Target: CMP/dCMP-type deaminase domain-containing protein.

Target sequence: MTPHLPDSASDVTDLELALVQAARDTIDAATDAGPDEDGVHTMGAAVRAADGRIFLAVNVYHFTGGTCAELVALGAARAGGALDLTHIVAVGNHGRGVKSPCGRDRQILADHYPDIRVIVPGPRGLISVVATDLLPLAFDHHAETVRAEGL

Starting design: PKFKSKQSLKSYLFGEVERIREEYSKEVAELVKKEGDKELGKKLADGGQAILDEIQQELMDLVDKYYQ

The two are predicted to dock like this:
């Protein structure tokens, strides 16, 4: 059987495609890495609020860790007074494309923005998924060892 | 059409340009490693990404115009 997409998975809308472009433009203008370099500021993010505002960010690097671009964008939105958020996406520099959020990002989104739509790579192009559908449910996913396939 | 909706076709074509974008970036990176000219590499990377942005938008516009 073919693996199923999350129940909330959908084709991306025009608004979601514009958000991808905004995140890409943000990181490509701000990255410290050339095309041949690994660099440390390499991820951009964009968050759309219900009122239509878009908040942009790049990651904050530190060798002990750092802050994902998604989290920086969430902070910028809250500082700007936008509490009701509808869409989020992260994009790598130099054409590396849309990236799925890491597990910590997924948990934070599920805890504070459970209905936010996250734009992620799908098997035939980009898809939009509600944040809570990105979490592995450990009690629902006793077969976590068989979920090695990624998108 | 094979695609069940306008948005499905747009999602697909947008993604194909993203794949080309990544391939182009890798080619520029290889050129810089081989030739050592970082300034030219940055110009080719920025310029190529800008061209791909325009192509991506034109494809979205074509789908909007003709799929309806």
């Amino acid at each position: 059987m073919t693996p199923h997409l999350p129940d909330s998975a959908s084709d991306v809308t025009d608004l979601e495609l514009a958000l991808v472009q905004a995140a890409r433009d943000t990181i490509d203008a701000a990255t410290d890495a050339g095309p041949d370099e690994d660099g440390v500021h390499t991820m951009g993010a964009a968050v759309r609020a219900a009122d239509g505002r878009i908040f942009l960010a790049v990651n904050v690097y530190h060798f002990t860790g750092g802050t994902c671009a998604e989290l920086v964008a969430l902070g910028a939105a809250r500082a700007g007074g936008a509490l009701d958020l509808t869409h989020i996406v992260a994009v790598g520099n130099h054409g590396r494309g849309v990236k799925s959020p890491c597990g910590r990002d997924r948990q934070i989104l599920a805890d504070h923005y459970p209905d936010i739509r996250v734009i992620v790579p799908g098997p035939r192009g980009l898809i939009s998924v509600v944040a809570t559908d990105l979490l592995p449910l450990a009690f629902d996913h006793h077969a976590e060892t068989v979920r090695a396939e990624g998108l | 059409p094979k695609f069940k909706s306008k948005q499905s076709l747009k999602s697909y074509l947008f993604g194909e340009v993203e794949r080309i974008r990544e391939e182009y970036s890798k080619e520029v990176a290889e050129l810089v490693k081989k030739e050592g000219d970082k300034e030219l590499g940055k110009k080719l990377a920025d310029g190529g990404q800008a061209i791909l942005d325009e192509i991506q938008q034109e494809l979205m516009d074509l789908v909007d115009k003709y799929y309806q």

Every structure, contact and binding effect described here is computed, not measured.

## Variant 1: Ser8Ala/Lys10Tyr/Val32Pro/Gln56Asn

The parent sequence, meaning the best design so far, is here the starting design. On the binder's first helix, Ser8 grazes target Asp11, Lys10 forms a salt bridge with target Asp14, and Val32 packs against target Asp36. On the second helix, Gln56 hydrogen-bonds to target Arg24.

The Ser8Ala/Lys10Tyr/Val32Pro/Gln56Asn variant is predicted to lose a great deal of affinity for the target. The model cannot place it confidently, so there are no new contacts to read. Proline tends to disrupt helices, which may contribute, but the four edits are not separated. The parent sequence stays.

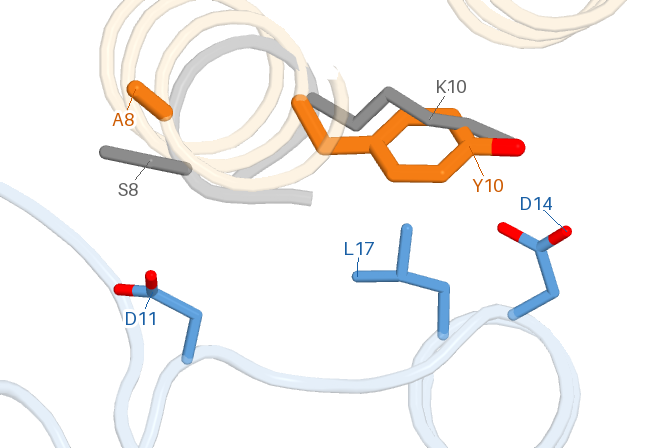
Close-up of Lys10Tyr and Ser8Ala laid onto the earlier design's pose, with the old side chains gray, the new ones orange and target Asp11, Asp14 and Leu17 blue. Throughout, dashed lines are the polar contacts of just the one model drawn; some don't hold up in repeat predictions, and the text doesn't count them.

## Variant 2: Gln7Asn/Glu22Gln/Ala29Arg/Gln56Leu

In the parent sequence, the Gln7 side chain hydrogen-bonds to the backbone of target Val12. Glu22 pairs backbone to backbone with target Gly95 and packs on Gly95 and Arg96. Ala29 sits against target Pro35 and Asp36, and Gln56 hydrogen-bonds to target Arg24.

Our calculations indicate that this set of edits disfavors complex formation with the target. No reliable pose emerges. Leucine's side chain cannot hydrogen-bond to Arg24 as glutamine's does, a possible part of the loss. The parent sequence is unchanged.

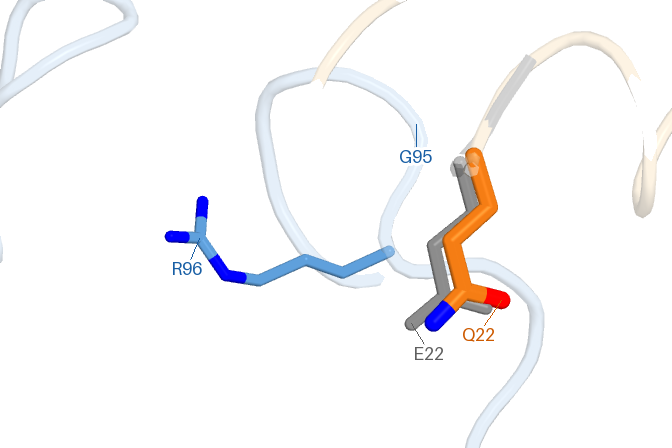
Close-up of Glu22Gln with target Gly95 and Arg96.

## Variant 3: Lys10Gln/Ser11Leu/Glu18Gly/Arg21Ser

All four edits fall on the first helix. Lys10 and Glu18 form salt bridges with target Asp14 and Arg24, and the Ser11 side chain hydrogen-bonds to the backbone of target Val12. Arg21 packs on target Arg24 and Gly95, although it and Arg24 carry the same charge.

Annotation: Lys10Gln/Ser11Leu/Glu18Gly/Arg21Ser, probably a much worse binder. The predicted complex is too uncertain to show what replaces the old contacts. Neutral glutamine gives up the charge attraction to Asp14, which may matter. The parent sequence carries on as it was.

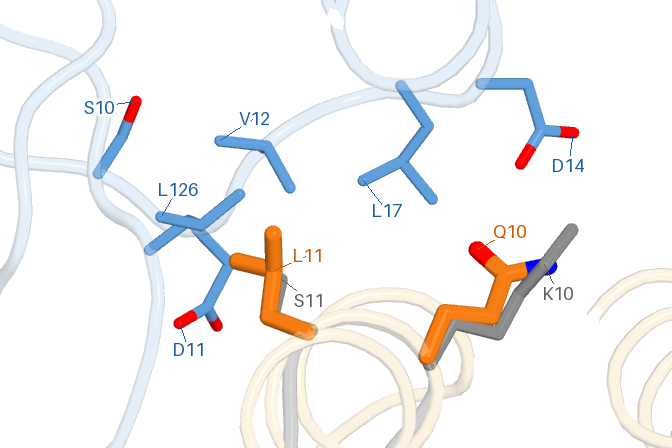
Close-up of Ser11Leu and Lys10Gln laid onto the earlier design's pose, with target Ser10, Asp11, Val12, Asp14, Leu17 and Leu126.

## Variant 4: Pro1Met/Ala29Gly/Glu35Tyr/Asp53Asn

Pro1, in the leading loop, and Glu35, on the first helix, have no steady target contact. Ala29 packs on target Pro35 and Asp36. Asp53, on the second helix, forms a salt bridge with target Arg24 but lies near target Asp25, another negative charge.

Once this variant is considered, binding to the target is expected to increase relative to the parent sequence. Met1 now packs on target Arg124, Gly29 only skims Pro35 and Asp36, and Tyr35 still touches nothing steadily. Asn53 hydrogen-bonds to Arg24. Removing the like charge near Asp25 may help, though credit cannot be assigned among four edits. All four carry forward in the new parent sequence.

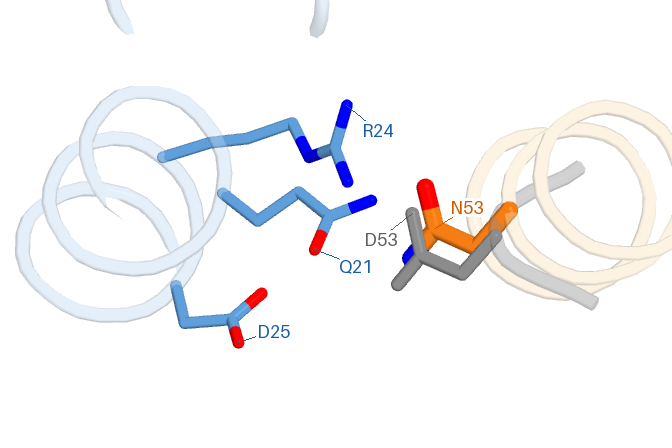
Close-up of Asp53Asn with target Gln21, Arg24 and Asp25.

## Variant 5: Ser11Asn/Phe14Leu/Ala45Ile/Gln56Ile

Ser11 still hydrogen-bonds to the backbone of target Val12, and Gln56 to target Arg24. Phe14, on the first helix, packs on target Leu17, Val20, Gln21 and Leu126. Ala45, on the second, lightly touches target Pro35.

Set against the parent sequence, this substitution set is predicted to underperform it by a wide margin. Again the pose is not trustworthy. Leucine stays greasy but lacks phenylalanine's aromatic ring, so it may cover this patch less well. None of these edits is kept.

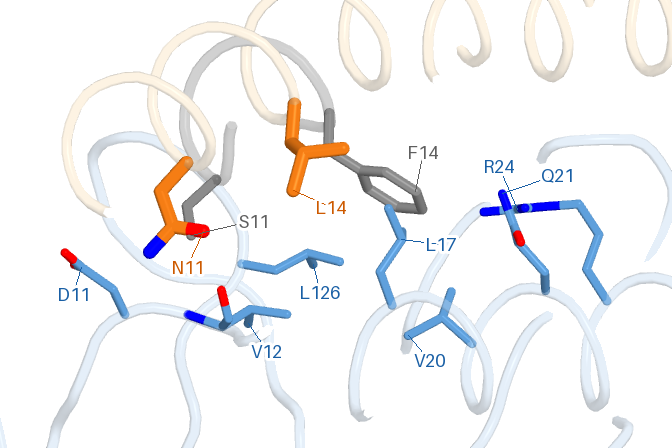
Close-up of Ser11Asn and Phe14Leu with target Asp11, Val12, Leu17, Val20, Gln21, Arg24 and Leu126.

## Variant 6: Arg21Gln

This is a single edit. Arg21 packs on target Arg24 and Gly95, with its positive charge close to that of Arg24.

With Arg21Gln in place, the target is predicted to be engaged better than by the parent sequence. Gln21 packs on Gly95 alone. Nearby, Glu18 gives up its salt bridge with Arg24, packs on target Gly97 and hydrogen-bonds through its side chain to the backbone of target Val98. Gln57 gains a hydrogen bond to target Gln21. Relief of charge repulsion is the likely reason, and here the edit stands alone. Arg21Gln joins the parent sequence.

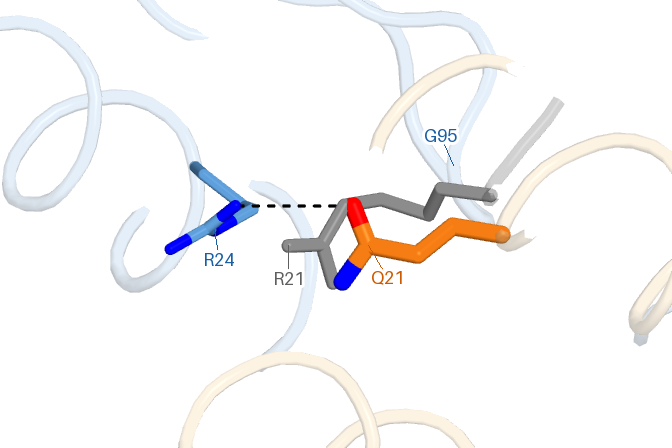
Close-up of Arg21Gln with target Arg24 and Gly95.

## Variant 7: Phe3His/Phe14Tyr/Lys38Met/Asn53Met

Phe3, in the leading loop, brushes target Arg124, while Phe14 packs on target Leu17, Val20, Gln21 and Leu126. On the second helix, Lys38 forms a salt bridge with target Glu37, and Asn53 hydrogen-bonds to and packs on target Arg24.

The Phe3His/Phe14Tyr/Lys38Met/Asn53Met variant is predicted to lose much of its affinity for the target. Its binding pose is unresolved. Methionine at 38 has no charge to offer Glu37, one plausible cost among four edits. The parent sequence stands.

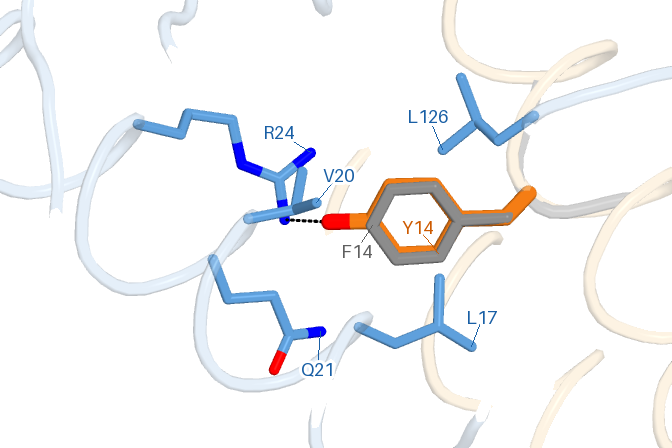
Close-up of Phe14Tyr with target Leu17, Val20, Gln21, Arg24 and Leu126.

## Variant 8: Ser8Thr/Gly29Gln/Asn53Leu/Gln57Arg

Ser8 grazes target Asp11, and Gly29 skims target Pro35 and Asp36. Asn53 hydrogen-bonds to and packs on target Arg24, and Gln57 hydrogen-bonds to target Gln21.

Our calculations indicate that this set strongly disfavors complex formation with the target. Yet some contacts grow: Thr8 hydrogen-bonds to and packs on Asp11, and Gln29 packs on Pro35 and Glu37 and hydrogen-bonds to Glu37. Leu53 keeps only packing on Arg24, and Arg57 has no steady target contact. Ser25 and Val28 lose their packing on target His94 and Pro35. The lost polar contacts may outweigh the gains, but the contacts do not fully explain so large a drop. The parent sequence remains.

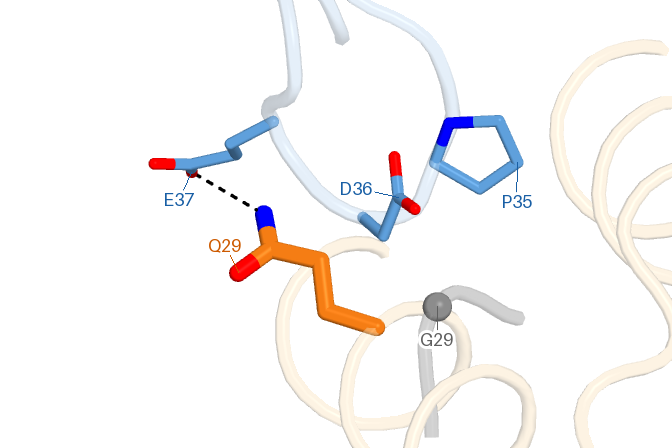
Close-up of Gly29Gln with target Pro35, Asp36 and Glu37.

## Variant 9: Ser8Asn/Glu22Gln/Leu40Lys/Ala50Lys

Ser8 still only grazes target Asp11. Glu22 pairs backbone to backbone with target Gly95 and packs on Gly95 and Arg96. Leu40 and Ala50, on the second helix, make no steady target contact.

Annotation: Ser8Asn/Glu22Gln/Leu40Lys/Ala50Lys, probably a better binder. Asn8 hydrogen-bonds to and packs on Asp11. Gln22 keeps the backbone pairing and packs on Arg96, while both new lysines stay clear of steady contact. Ser11 adds a backbone-to-backbone hydrogen bond with target Leu126, and Gln49 packs on target His94. Asn8's polar side chain suits Asp11, which may help, but the edits are not separated. All four enter the parent sequence.

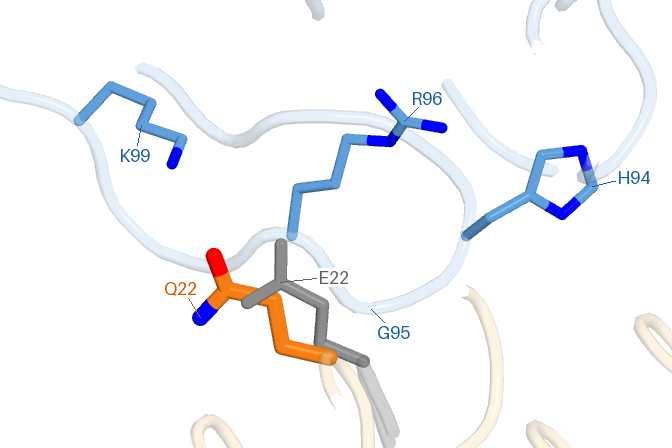
Close-up of Glu22Gln with target His94, Gly95, Arg96 and Lys99.

## Variant 10: Gln21Met/Gln22Leu/Lys38Asp/Ala45Gly

Gln21 packs on target Gly95, and Gln22 pairs with Gly95 through its backbone and packs on target Arg96. Lys38 forms salt bridges with target Asp36 and Asp38, and Ala45 packs on target Pro35.

Once this variant is considered, binding to the target is expected to decrease sharply relative to the parent sequence. Met21 packs on target Arg24 and Gly95, and Leu22 keeps its predecessor's contacts. Asp38 now lies near target Glu37, and Gly45 loses touch with Pro35. Reversing the charge at 38 probably swaps attraction for repulsion. The edits are dropped.

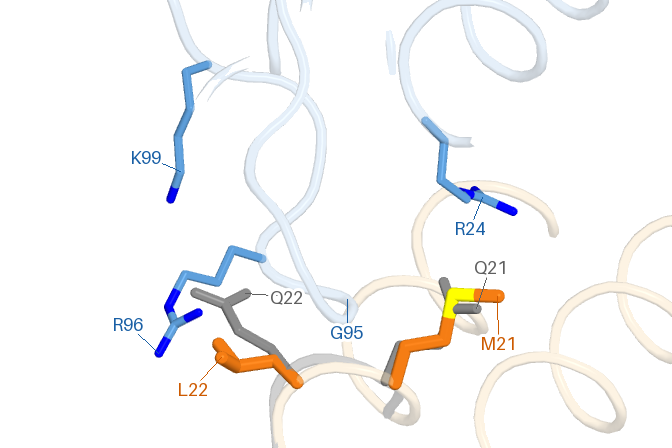
Close-up of Gln21Met and Gln22Leu with target Arg24, Gly95, Arg96 and Lys99.

## Variant 11: Glu18Leu/Gly29Leu/Lys33Tyr/Ala45Ile

Glu18 packs on target Gly97, and its side chain hydrogen-bonds to the backbone of target Val98. Gly29 skims target Pro35 and Asp36, Lys33 packs on Asp36, and Ala45 packs on Pro35.

Set against the parent sequence, this substitution set is predicted to underperform it badly. The model settles on no dependable arrangement. Leucine's side chain cannot supply the hydrogen bond that Glu18 makes, a possible factor. The parent sequence holds.

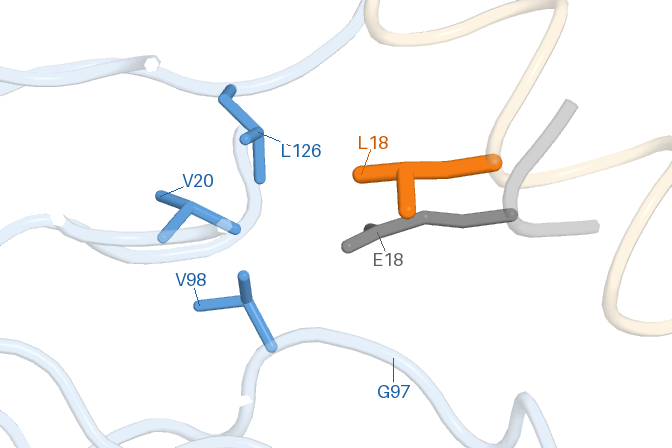
Close-up of Glu18Leu with target Val20, Gly97, Val98 and Leu126.

## Variant 12: Asn8Ser/Gln21Arg/Gly29Val/Lys43Glu

Asn8 hydrogen-bonds to and packs on target Asp11, Gln21 packs on target Gly95, and Gly29 skims target Pro35 and Asp36. Lys43, on the second helix, has no steady target contact.

With these edits in place, the target is predicted to be engaged far worse than by the parent sequence. Ser8 keeps the hydrogen bond but not the packing, Val29 packs on Pro35, and Glu43 remains without contact. Arg21 packs on target Arg24 and Gly95, restoring the clash of like charges. That repulsion is a likely contributor, since the reverse edit alone is a predicted gain. The parent sequence is kept.

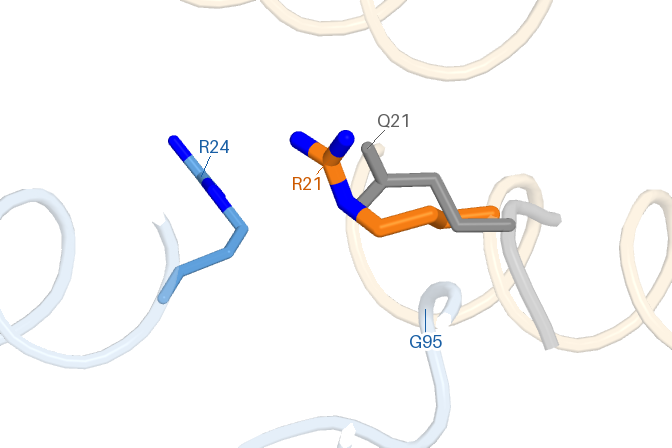
Close-up of Gln21Arg with target Arg24 and Gly95.

## Variant 13: Asn8Ser/Gln22Asn/Ser25Ala/Gln49Asn

Asn8 holds target Asp11, and Gln22 pairs with target Gly95 through its backbone and packs on target Arg96. Ser25 and Gln49, on facing helices, both pack on target His94 and hydrogen-bond to its backbone through their side chains.

The Asn8Ser/Gln22Asn/Ser25Ala/Gln49Asn variant is predicted to lose affinity for the target. Ser8 merely grazes Asp11, and Asn22 packs on Gly95 without the backbone pairing. Ala25 shifts to target Pro35, and Asn49 sits loosely near target Asp28 and His94. Losing both hydrogen bonds to His94 may explain part of the drop. The parent sequence stays put.

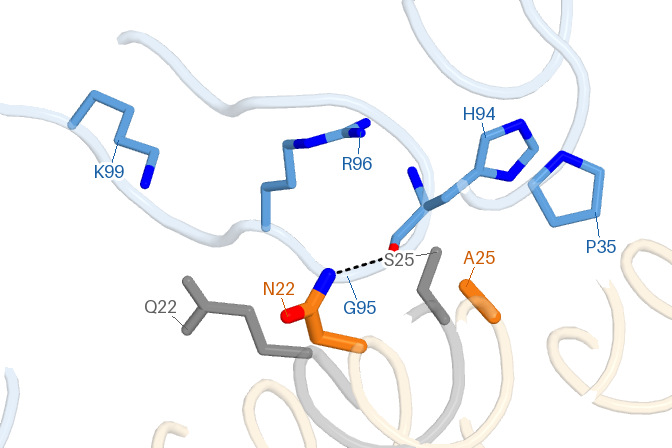
Close-up of Gln22Asn and Ser25Ala with target Pro35, His94, Gly95, Arg96 and Lys99.

## Variant 14: Lys10Met/Tyr12Arg/Gln21Lys/Gln57Glu

Lys10 forms a salt bridge with target Asp14 and packs on target Leu17. Tyr12, also on the first helix, packs on target Arg124. Gln21 packs on target Gly95, and Gln57 hydrogen-bonds to target Gln21.

Our calculations indicate that this set strongly disfavors complex formation with the target. No firm pose is available. Arginine at 12 would bring a positive charge towards Arg124, a plausible source of repulsion. Nothing is carried forward.

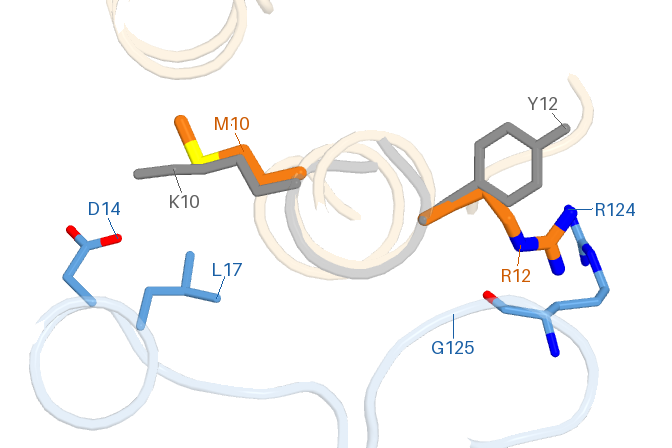
Close-up of Tyr12Arg and Lys10Met laid onto the earlier design's pose, with target Asp14, Leu17, Arg124 and Gly125.

## Variant 15: Met1Glu

Another single edit. Met1, in the leading loop, packs on target Arg124.

Annotation: Met1Glu, probably a worse binder. Glu1 makes no steady target contact, despite a charge opposite to that of Arg124. Elsewhere, Lys10 loses its packing on target Leu17, Val32 its packing on target Asp36, and Lys38 its salt bridge with Asp36. Loss of methionine's greasy packing fits the result, though the contacts do not show why the more distant ones go too. Met1 stays in the parent sequence.

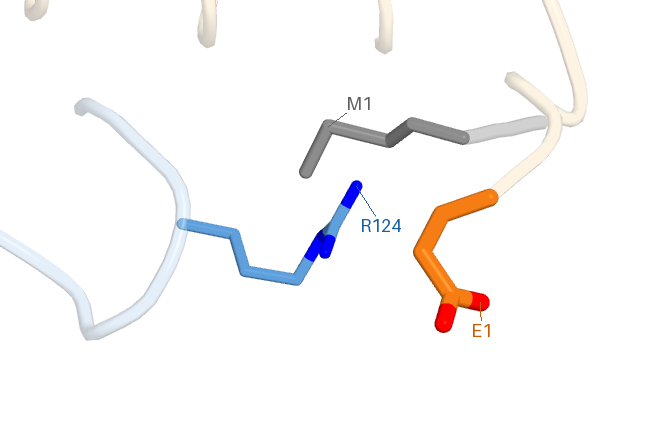
Close-up of Met1Glu with target Arg124.

## Variant 16: Ser11Trp/Glu18Thr/Gln56Glu/Gln57Thr

Ser11 hydrogen-bonds through its side chain to the backbone of target Val12 and pairs backbone to backbone with target Leu126. Glu18 packs on target Gly97 and hydrogen-bonds to the backbone of target Val98. Gln56 and Gln57 hydrogen-bond to target Arg24 and Gln21.

Once this variant is considered, binding to the target is expected to fall steeply relative to the parent sequence. The pose cannot be read with confidence. Tryptophan is far larger than serine and may not fit so close to the target. The parent sequence is unchanged.

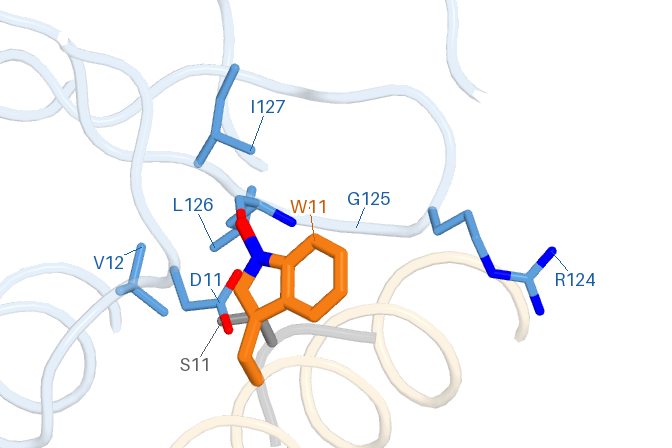
Close-up of Ser11Trp with target Asp11, Val12, Arg124, Gly125, Leu126 and Ile127.

## The best design

The best design is the one set by variant 9, and it is predicted to bind far better than the starting design. It carries Pro1Met, Ser8Asn, Arg21Gln, Glu22Gln, Ala29Gly, Glu35Tyr, Leu40Lys, Ala50Lys and Asp53Asn.

Final design: MKFKSKQNLKSYLFGEVERIQQEYSKEVGELVKKYGDKEKGKKLADGGQKILNEIQQELMDLVDKYYQ

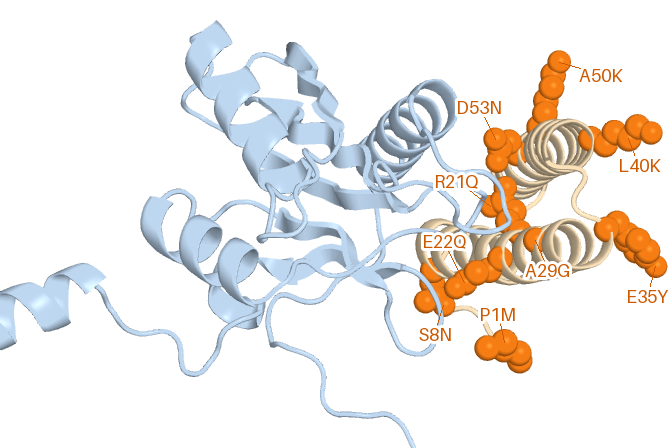
The whole final complex, with the target pale blue, the binder pale orange and the side chains that differ from the start shown as orange spheres.

## What this target wants from a binder

The firmest lessons come from the two single edits. Position 21, beside target Arg24, favors neutral glutamine over arginine in the predictions. Position 1 favors methionine over glutamate, against target Arg124.

The rest comes from edits made together, so it is suggestive only. The predictions favor phenylalanine at 14, against the greasy patch around target Leu17, Val20 and Leu126; neither leucine nor tyrosine appears in a successful set. They favor lysine at 10 and 38, facing target acids, and small serine at 11. Near target Arg24 and Gln21, they favor the polar side chains Asn53, Gln56 and Gln57. Glu18, Ser25 and Gln49 appear worth keeping for their hydrogen bonds to the target's backbone, and Asn8 for its contact with target Asp11. At 29, glycine belongs to a predicted gain, while every larger replacement tried falls in a losing set.

What the predictions advise against is positive charge near target Arg24 or Arg124, negative charge near target Glu37, and bulk at position 11. They also caution that an added contact is no guarantee of a better binder: variant 8 gains several and is still predicted to be much worse.